# Shaping an antibody against a plant telomere length regulation protein

The surface this antibody covers is largely helical, with hydrophobic side chains lying among charged ones. It belongs to a telomere length regulation protein conserved domain-containing protein from Mesangiospermae.

Target: MKCIAMHPEASAVAPALLDMIRSRAVSHHPEAYVRRSVLFAASCILIALHPSYVASSLIEGNQDVSTGLEWIRTWALHVAETDPDTECTSMAMTCLRLHSEMALQTSRALESADHSKA

Starting antibody Fv: VH: QVQLVESGGGVVQPGRSLRLSCASSGFTFSKIGMHWVRQPPGKGLEWVAFISHDGSEKYYSDSVKGRFTISRDNSKNTVYLQMNSLRAEDTALYYCARNSEGGNFRNRILYWGQGTLVTVSS VL: EIVLTQSPSSLSASVQDRVTITCRASQVVQIFLAWFQQKPGKAPKLLIYAADTLQSGVPSRFRGSGSGTDFTLTISSLQPEDFATYYCQQRYSSVWTFGGGTKVDIK

In silico complex, binder last:
Amino acid sequence: MKCIAMHPEASAVAPALLDMIRSRAVSHHPEAYVRRSVLFAASCILIALHPSYVASSLIEGNQDVSTGLEWIRTWALHVAETDPDTECTSMAMTCLRLHSEMALQTSRALESADHSKA
Amino acid sequence: QVQLVESGGGVVQPGRSLRLSCASSGFTFSKIGMHWVRQPPGKGLEWVAFISHDGSEKYYSDSVKGRFTISRDNSKNTVYLQMNSLRAEDTALYYCARNSEGGNFRNRILYWGQGTLVTVSS
Amino acid sequence: EIVLTQSPSSLSASVQDRVTITCRASQVVQIFLAWFQQKPGKAPKLLIYAADTLQSGVPSRFRGSGSGTDFTLTISSLQPEDFATYYCQQRYSSVWTFGGGTKVDIK
């Protein structure tokens, strides 16, 4: 299933999408299919968001995206460790892997910006 | 206050069986996954077995698979380890341990008992 | 089973030294790596879980890092109460494993 957040404009709307995910995740919905849909959306954002956009926002002093990403990591970890639904825990594991890949690529983009033509 | 109290340890001959118990209190036992972890005297920690909160999932280390069985009785707040075909290398202090807050195997161990000693010797 | 190799197996350090212990997994474990401290005659105590997350009540001089296969526990300023054996532990697979341990002696 392809993520809707793979749309070319996903980076431009990422702060709003991250806030929506955070808002939904906090409520811990009792139905597993709802929790799965929130996890799916979080993974889609992590796939669609470009590491150079995250790096650029950090360089500009805008912490909204990085704060949202860290919140997703913390939440996904909690789901992976405690959720009674097996699909939720599996999707949370995928979300954590995607977050780790994003964090690594963002680090590389920050290093490239620091070393770009002096 | 979370309490885990192991019992049933002792000295047994190789090839014999022993059943350990871990009585628990101070938390909602039926929502929490449980572990057995052992430590031979003077040596490192070795994870032995896990049972999920409802008993639907059980996992074992390769060293005990086929010989040991973990079980739980949620009405008695107790987890058990049935140890069959005991060997000298099973000699260890056996800890009961519980997950921090969840029923699945990926949740971190946070609370430990004091252990019960099992000695397997001729 | 996933083998965890700790290095070094033992070390001696002075109070206020920076101490670094490594743990290498035989397979990728993502961030599902924990660190435990054990003092003689006591049950182990959880220090760090999810590779870098400090358990509540653990002093901030303890820091975990790493992802995938290579992990590090750092004690930024060693204190007398940190004399202990340290174990890494993976919970990525349904068959958990511990590292062989690292004994930290205070000089």

All structures here are computational predictions, and every outcome is calculated from the modelled interface rather than measured. Numbering runs sequentially along each chain, not by an antibody scheme. Binder residues are marked heavy or light; unmarked residues are the target's.

Initially, light-chain side chains cover L77, M93 and L96. Light D52 forms a salt bridge with R73, while heavy R108 and light R91 both pair with E81. Each candidate is built from, and compared with, the parent: the best design so far.

## Candidate 1

Q: Is predicted binding increased, decreased or unchanged by heavy N107→W + light Y49→R + light Y92→K?

A: Greatly decreased. In the parent, these positions rest against E81, L77 and M93, respectively; the candidate has no reliable binding pose. Putting charges against hydrophobic residues may hurt, as may the bulky tryptophan.

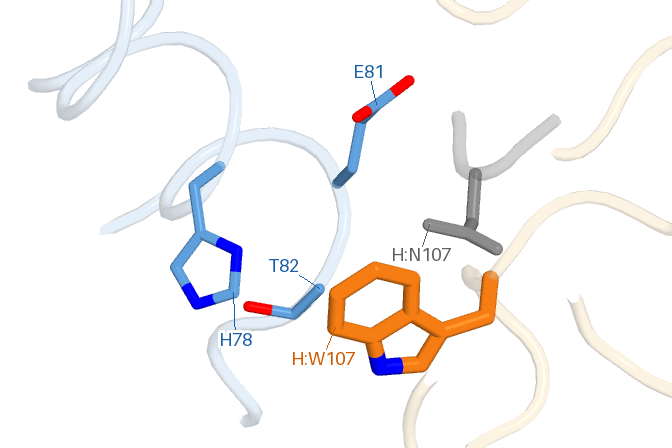
Heavy N107→W near H78, E81 and T82, with the old side chain gray, the new orange and target residues blue. These views use one predicted model apiece and draw its polar contacts as dashes; a bond that most other predictions lack is treated as absent in the text.

## Candidate 2

Q: What does heavy R106→G + light Y92→I do to the modelled interaction?

A: It loosens it severely. Both original side chains, in CDR-H3 and CDR-L3, lie against M93. Shortening them may uncover that methionine, though the candidate cannot be placed with confidence.

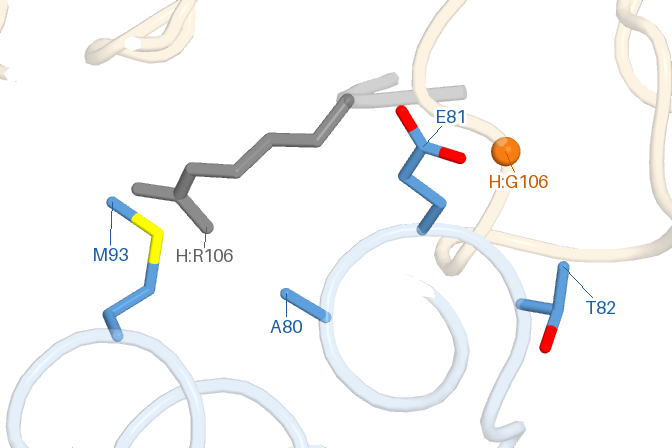
Heavy R106→G, overlaid on the parent's pose near A80, E81, T82 and M93.

## Candidate 3

Q: A colleague expects heavy N107→G + light A50→G to bind more poorly than the parent. Do the predictions agree?

A: No, predicted binding is stronger, and this becomes the parent. Heavy G107 only grazes E81, where asparagine packed. Light G50 keeps its backbone hydrogen bond to R73 but gives up packing against L77, which light I31 now reaches. Heavy N104 loses its hydrogen bond to the A80 backbone. Glycine's flexibility may let the loops settle better.

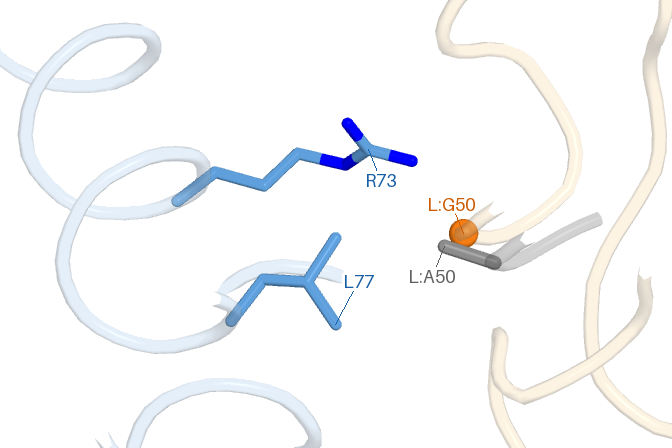
Light A50→G beside R73 and L77.

## Candidate 4

Q: Does light F32→L + light R91→H compromise predicted binding?

A: No, it improves it, and both substitutions carry forward. In CDR-L1, leucine keeps L77 and M93 while releasing A80 and L96. In CDR-L3, histidine stays against E81 without arginine's salt bridge. Heavy N104 loses its bond to the E81 backbone, but new packing appears: heavy R108 on E81, light Q30 on R97 and light I31 on R73. Smaller side chains may let these neighbours approach.

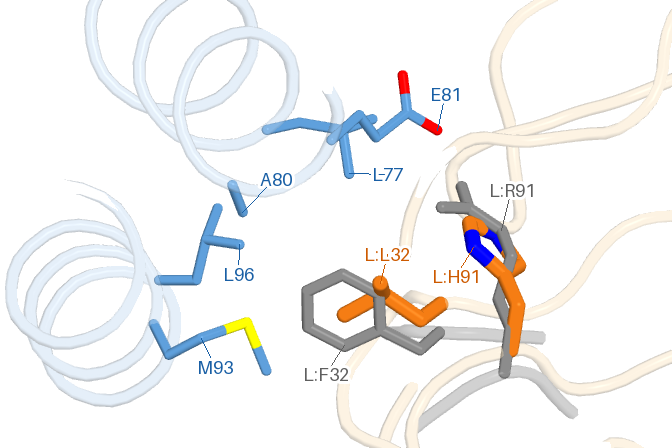
Light F32→L + light R91→H among L77, A80, E81, M93 and L96.

## Candidate 5

Q: Does heavy L110→G + light T53→I + light W96→H leave computed binding increased, decreased or unchanged?

A: Increased, giving a new parent. In CDR-L2, light T53 only brushes R73, and the more hydrophobic isoleucine brushes L77 too. The other positions make no lasting target contact before or after, so the contacts do little to explain the gain.

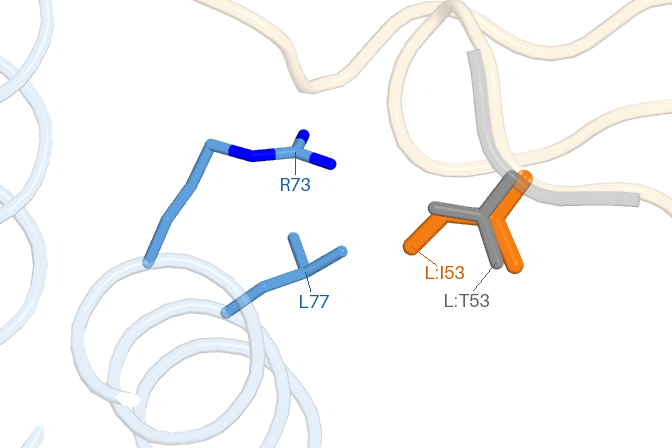
Light T53→I near R73 and L77.

## Candidate 6

Q: What does heavy R108→Y + light D52→G + light Y92→W do to the predicted interaction?

A: It loosens it greatly, and no dependable pose emerges. The charges that paired with E81 and R73 are gone, and a larger ring replaces the tyrosine on M93. Losing the salt bridges is a plausible cause.

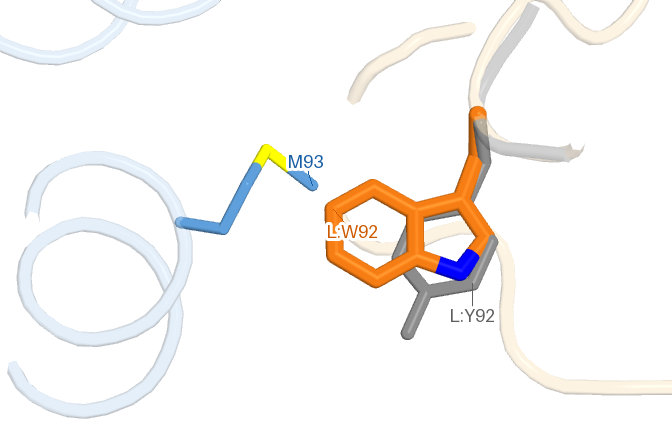
Light Y92→W, overlaid on the parent's pose beside M93.

## Candidate 7

Q: Is heavy G107→N + light V95→P predicted to bind more poorly, as a colleague suspects?

A: Yes, far more poorly. The restored asparagine hydrogen-bonds to the backbone of E81, a residue glycine hardly reached. Light position 95 has no steady contact either way. Contacts leave the loss unexplained, though either substitution could restrict loop shape.

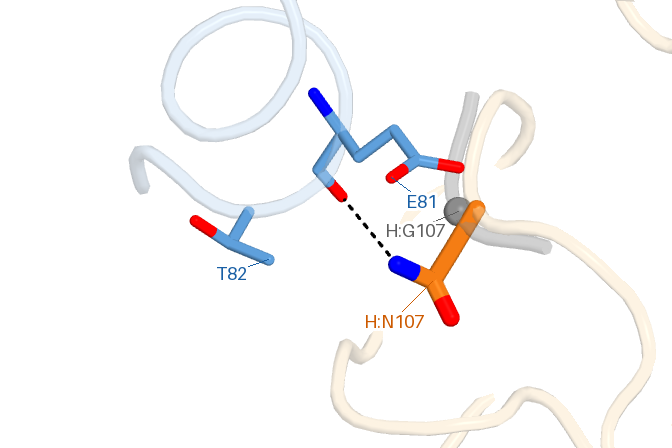
Heavy G107→N beside E81 and T82.

## Candidate 8

Q: Does heavy N104→T + light H91→R compromise modelled binding?

A: Yes, it does. Heavy N104's hydrogen bond to the D83 backbone disappears, and threonine merely skims E81. Light R91 adds a salt bridge to E81, but heavy R108 stops packing there. The extra charge pair apparently cannot repay those losses.

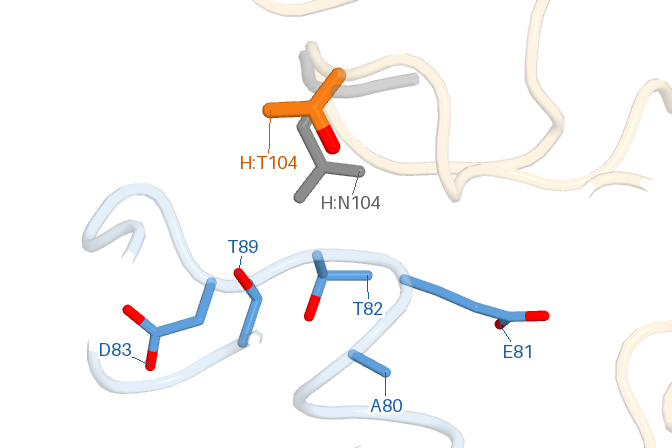
Heavy N104→T near A80, E81, T82, D83 and T89.

## Candidate 9

Q: Is expected binding increased, decreased or unchanged with heavy R106→Q + light L32→I?

A: Sharply decreased, and the pose shifts. Where arginine lay against M93, glutamine only brushes A80, E81 and T89. Light I32 keeps M93 but loses L77, perhaps because isoleucine branches closer to the backbone than leucine.

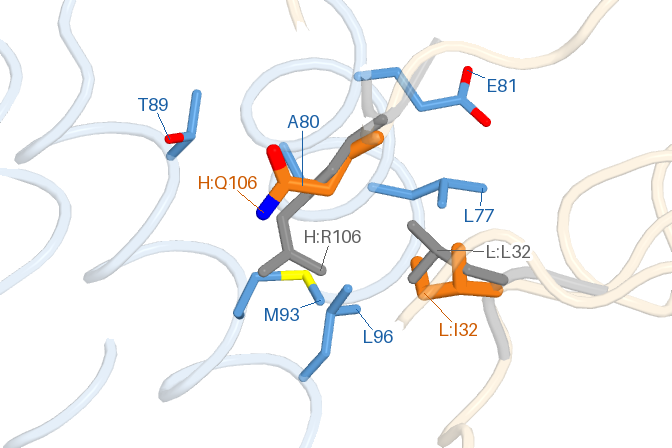
Heavy R106→Q + light L32→I among L77, A80, E81, T89, M93 and L96.

## Candidate 10

Q: How does heavy G102→H + light L32→Y affect the computed interaction?

A: It loosens it drastically, leaving the pose uncertain. In the parent, heavy G102 of CDR-H3 skims E81 and T82, and light L32 sits on L77 and M93. Either site may lack room for a ring.

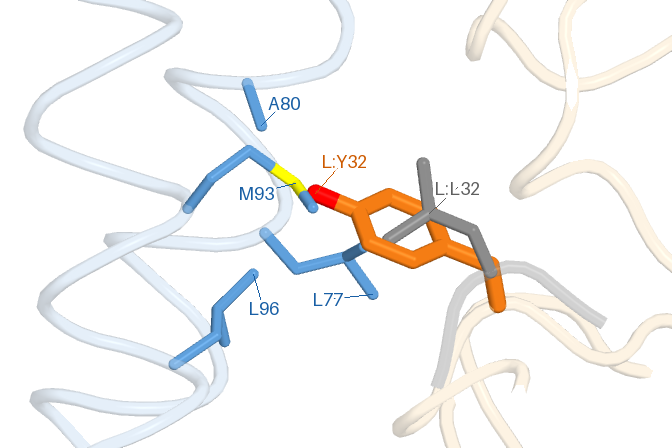
Light L32→Y near L77, A80, M93 and L96.

## Candidate 11

Q: A colleague thinks light L32→F + light H91→R weakens binding. Is that the prediction?

A: Yes, by a wide margin. Phenylalanine regains A80 and L96, and arginine swaps histidine's packing on E81 for a salt bridge. Heavy R108 no longer packs on E81, and heavy N104 moves its hydrogen bond from the D83 backbone to that of E81. This reversal supports candidate 4's pair without separating their contributions.

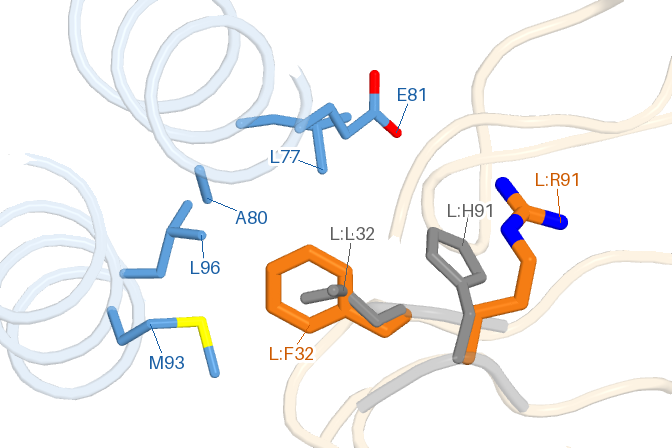
Light L32→F + light H91→R among L77, A80, E81, M93 and L96.

## Candidate 12

Q: Does heavy E101→L + heavy G107→K compromise predicted binding?

A: Yes, severely. The parent's glutamate rests on T82 and its glycine grazes E81, whereas the candidate finds no trustworthy pose. Lysine might seem suited to acidic E81, but its bulk could disturb CDR-H3.

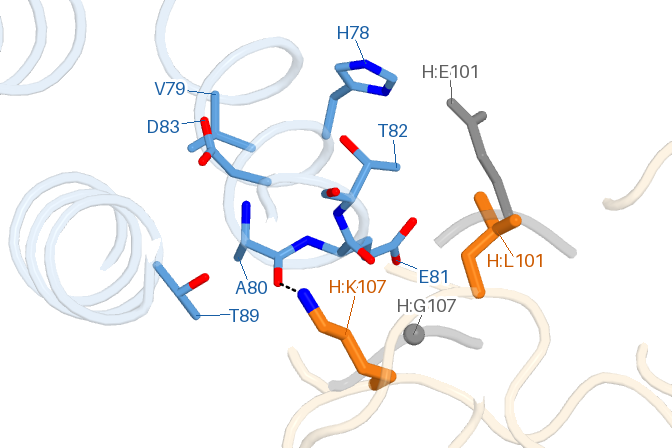
Heavy E101→L + heavy G107→K near H78 through D83 and T89.

## Candidate 13

Q: Is modelled binding increased, decreased or unchanged by heavy G107→D + heavy R108→K?

A: Greatly decreased. Unlike glycine, aspartate presses a negative charge against E81, probably repelling it. Lysine keeps the E81 salt bridge but loses arginine's packing, and light H91 loses its own packing there.

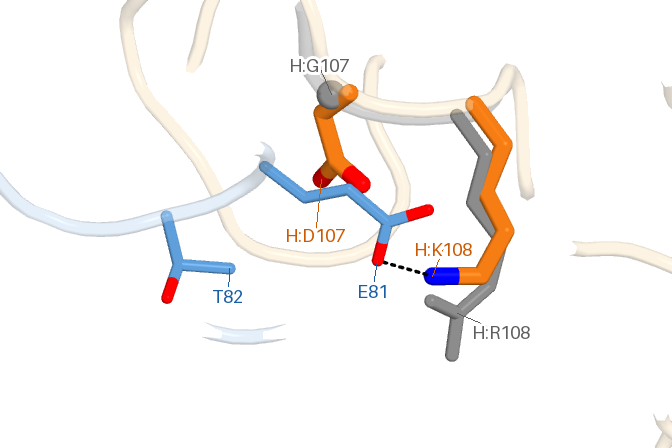
Heavy G107→D + heavy R108→K beside E81 and T82.

## Candidate 14

Q: What does heavy E101→A + heavy R108→S do to the predicted interaction?

A: It loosens it greatly. Glutamate's packing on T82 and arginine's packing and salt bridge with E81 give way to glancing contacts. The replacements seem too short, and serine offers no positive charge.

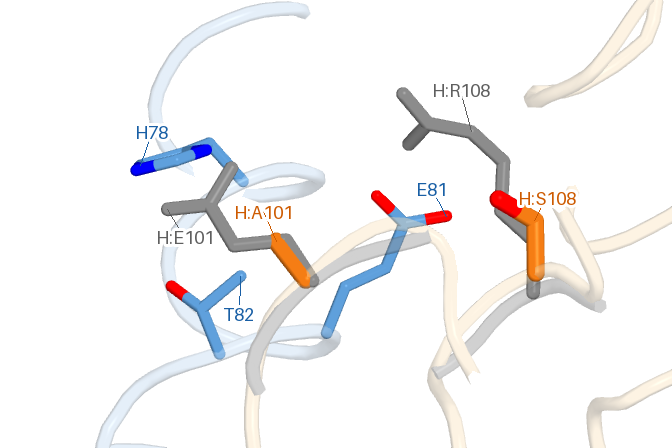
Heavy E101→A + heavy R108→S near H78, E81 and T82.

## Candidate 15

Q: Would heavy N104→Y + heavy G107→H bind more poorly, as a colleague believes?

A: Yes, predicted binding is much poorer, with no credible pose. Rings replace the asparagine bonded to the D83 backbone and the glycine beside E81, possibly crowding CDR-H3.

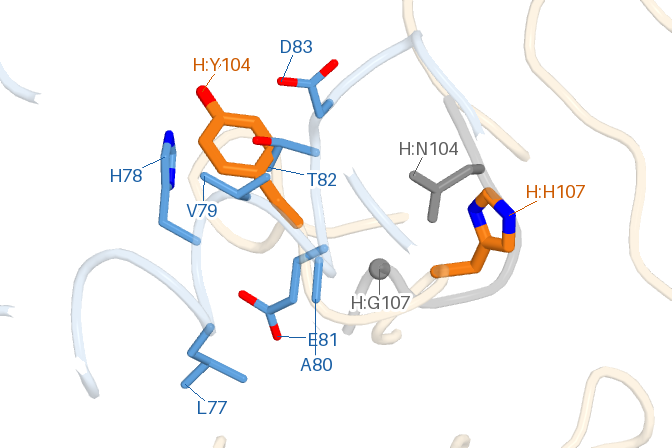
Heavy N104→Y + heavy G107→H, overlaid on the parent's pose near L77 through D83.

## Candidate 16

Q: Does heavy G102→P + light L32→I + light Y49→N compromise computed binding?

A: Yes, badly. Proline grazes T82 but, unlike glycine, misses E81. Light positions 31, 32 and 49 all lose their packing on L77. Heavy R108 stops packing on E81, and light Q30 loses its hydrogen bond to the M93 backbone. New hydrogen bonds to E81, from light N49 in the framework and from heavy N104, apparently cannot compensate.

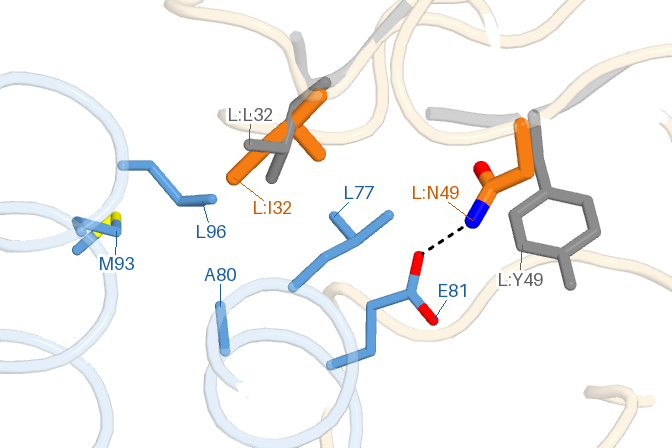
Light L32→I + light Y49→N among L77, A80, E81, M93 and L96.

## Candidate 17

Q: Is predicted binding increased, decreased or unchanged by heavy G102→L + light G50→W?

A: Steeply decreased, and the pose is unresolved. The heavy glycine just reaches E81 and T82, the light one R73 and L77. Large side chains may not fit these margins.

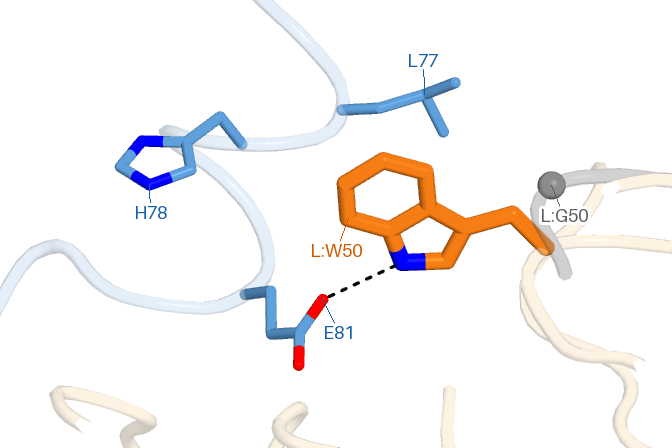
Light G50→W near L77, H78 and E81.

## What the target wants from a binder

Candidate 5 is the best design overall, with predicted binding far better than the start. It carries heavy N107→G + heavy L110→G + light F32→L + light A50→G + light T53→I + light R91→H + light W96→H.

Final design: VH: QVQLVESGGGVVQPGRSLRLSCASSGFTFSKIGMHWVRQPPGKGLEWVAFISHDGSEKYYSDSVKGRFTISRDNSKNTVYLQMNSLRAEDTALYYCARNSEGGNFRGRIGYWGQGTLVTVSS VL: EIVLTQSPSSLSASVQDRVTITCRASQVVQILLAWFQQKPGKAPKLLIYGADILQSGVPSRFRGSGSGTDFTLTISSLQPEDFATYYCQQHYSSVHTFGGGTKVDIK

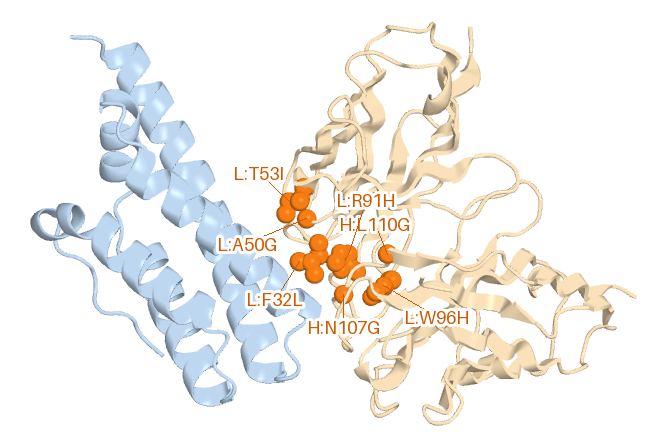
The final complex, with the target pale blue, the binder pale orange and side chains that differ from the start as orange spheres.

Because substitutions always come in groups, preferences at single positions are inferences. The predictions favor hydrophobic cover over L77, M93 and L96, supplied by light I31, light L32, light Y49 and light Y92, with the long side chain of heavy R106 also on M93.

At E81, they favor heavy R108, an arginine that both packs and pairs charges, alongside the compact light H91. Acidic light D52 complements R73, and heavy E101 rests on T82. Polar side chains supply hydrogen bonds: heavy N104 to the D83 backbone, light Q30 to the M93 backbone and light S67 to S100.

The predictions also favor glycine at heavy 102, heavy 107 and light 50. They disfavor bulk at those sites, an acid at heavy 107 beside E81, and uncovering L77 or M93. An added hydrogen bond or salt bridge is no guarantee of better predicted binding, especially when nearby packing is lost.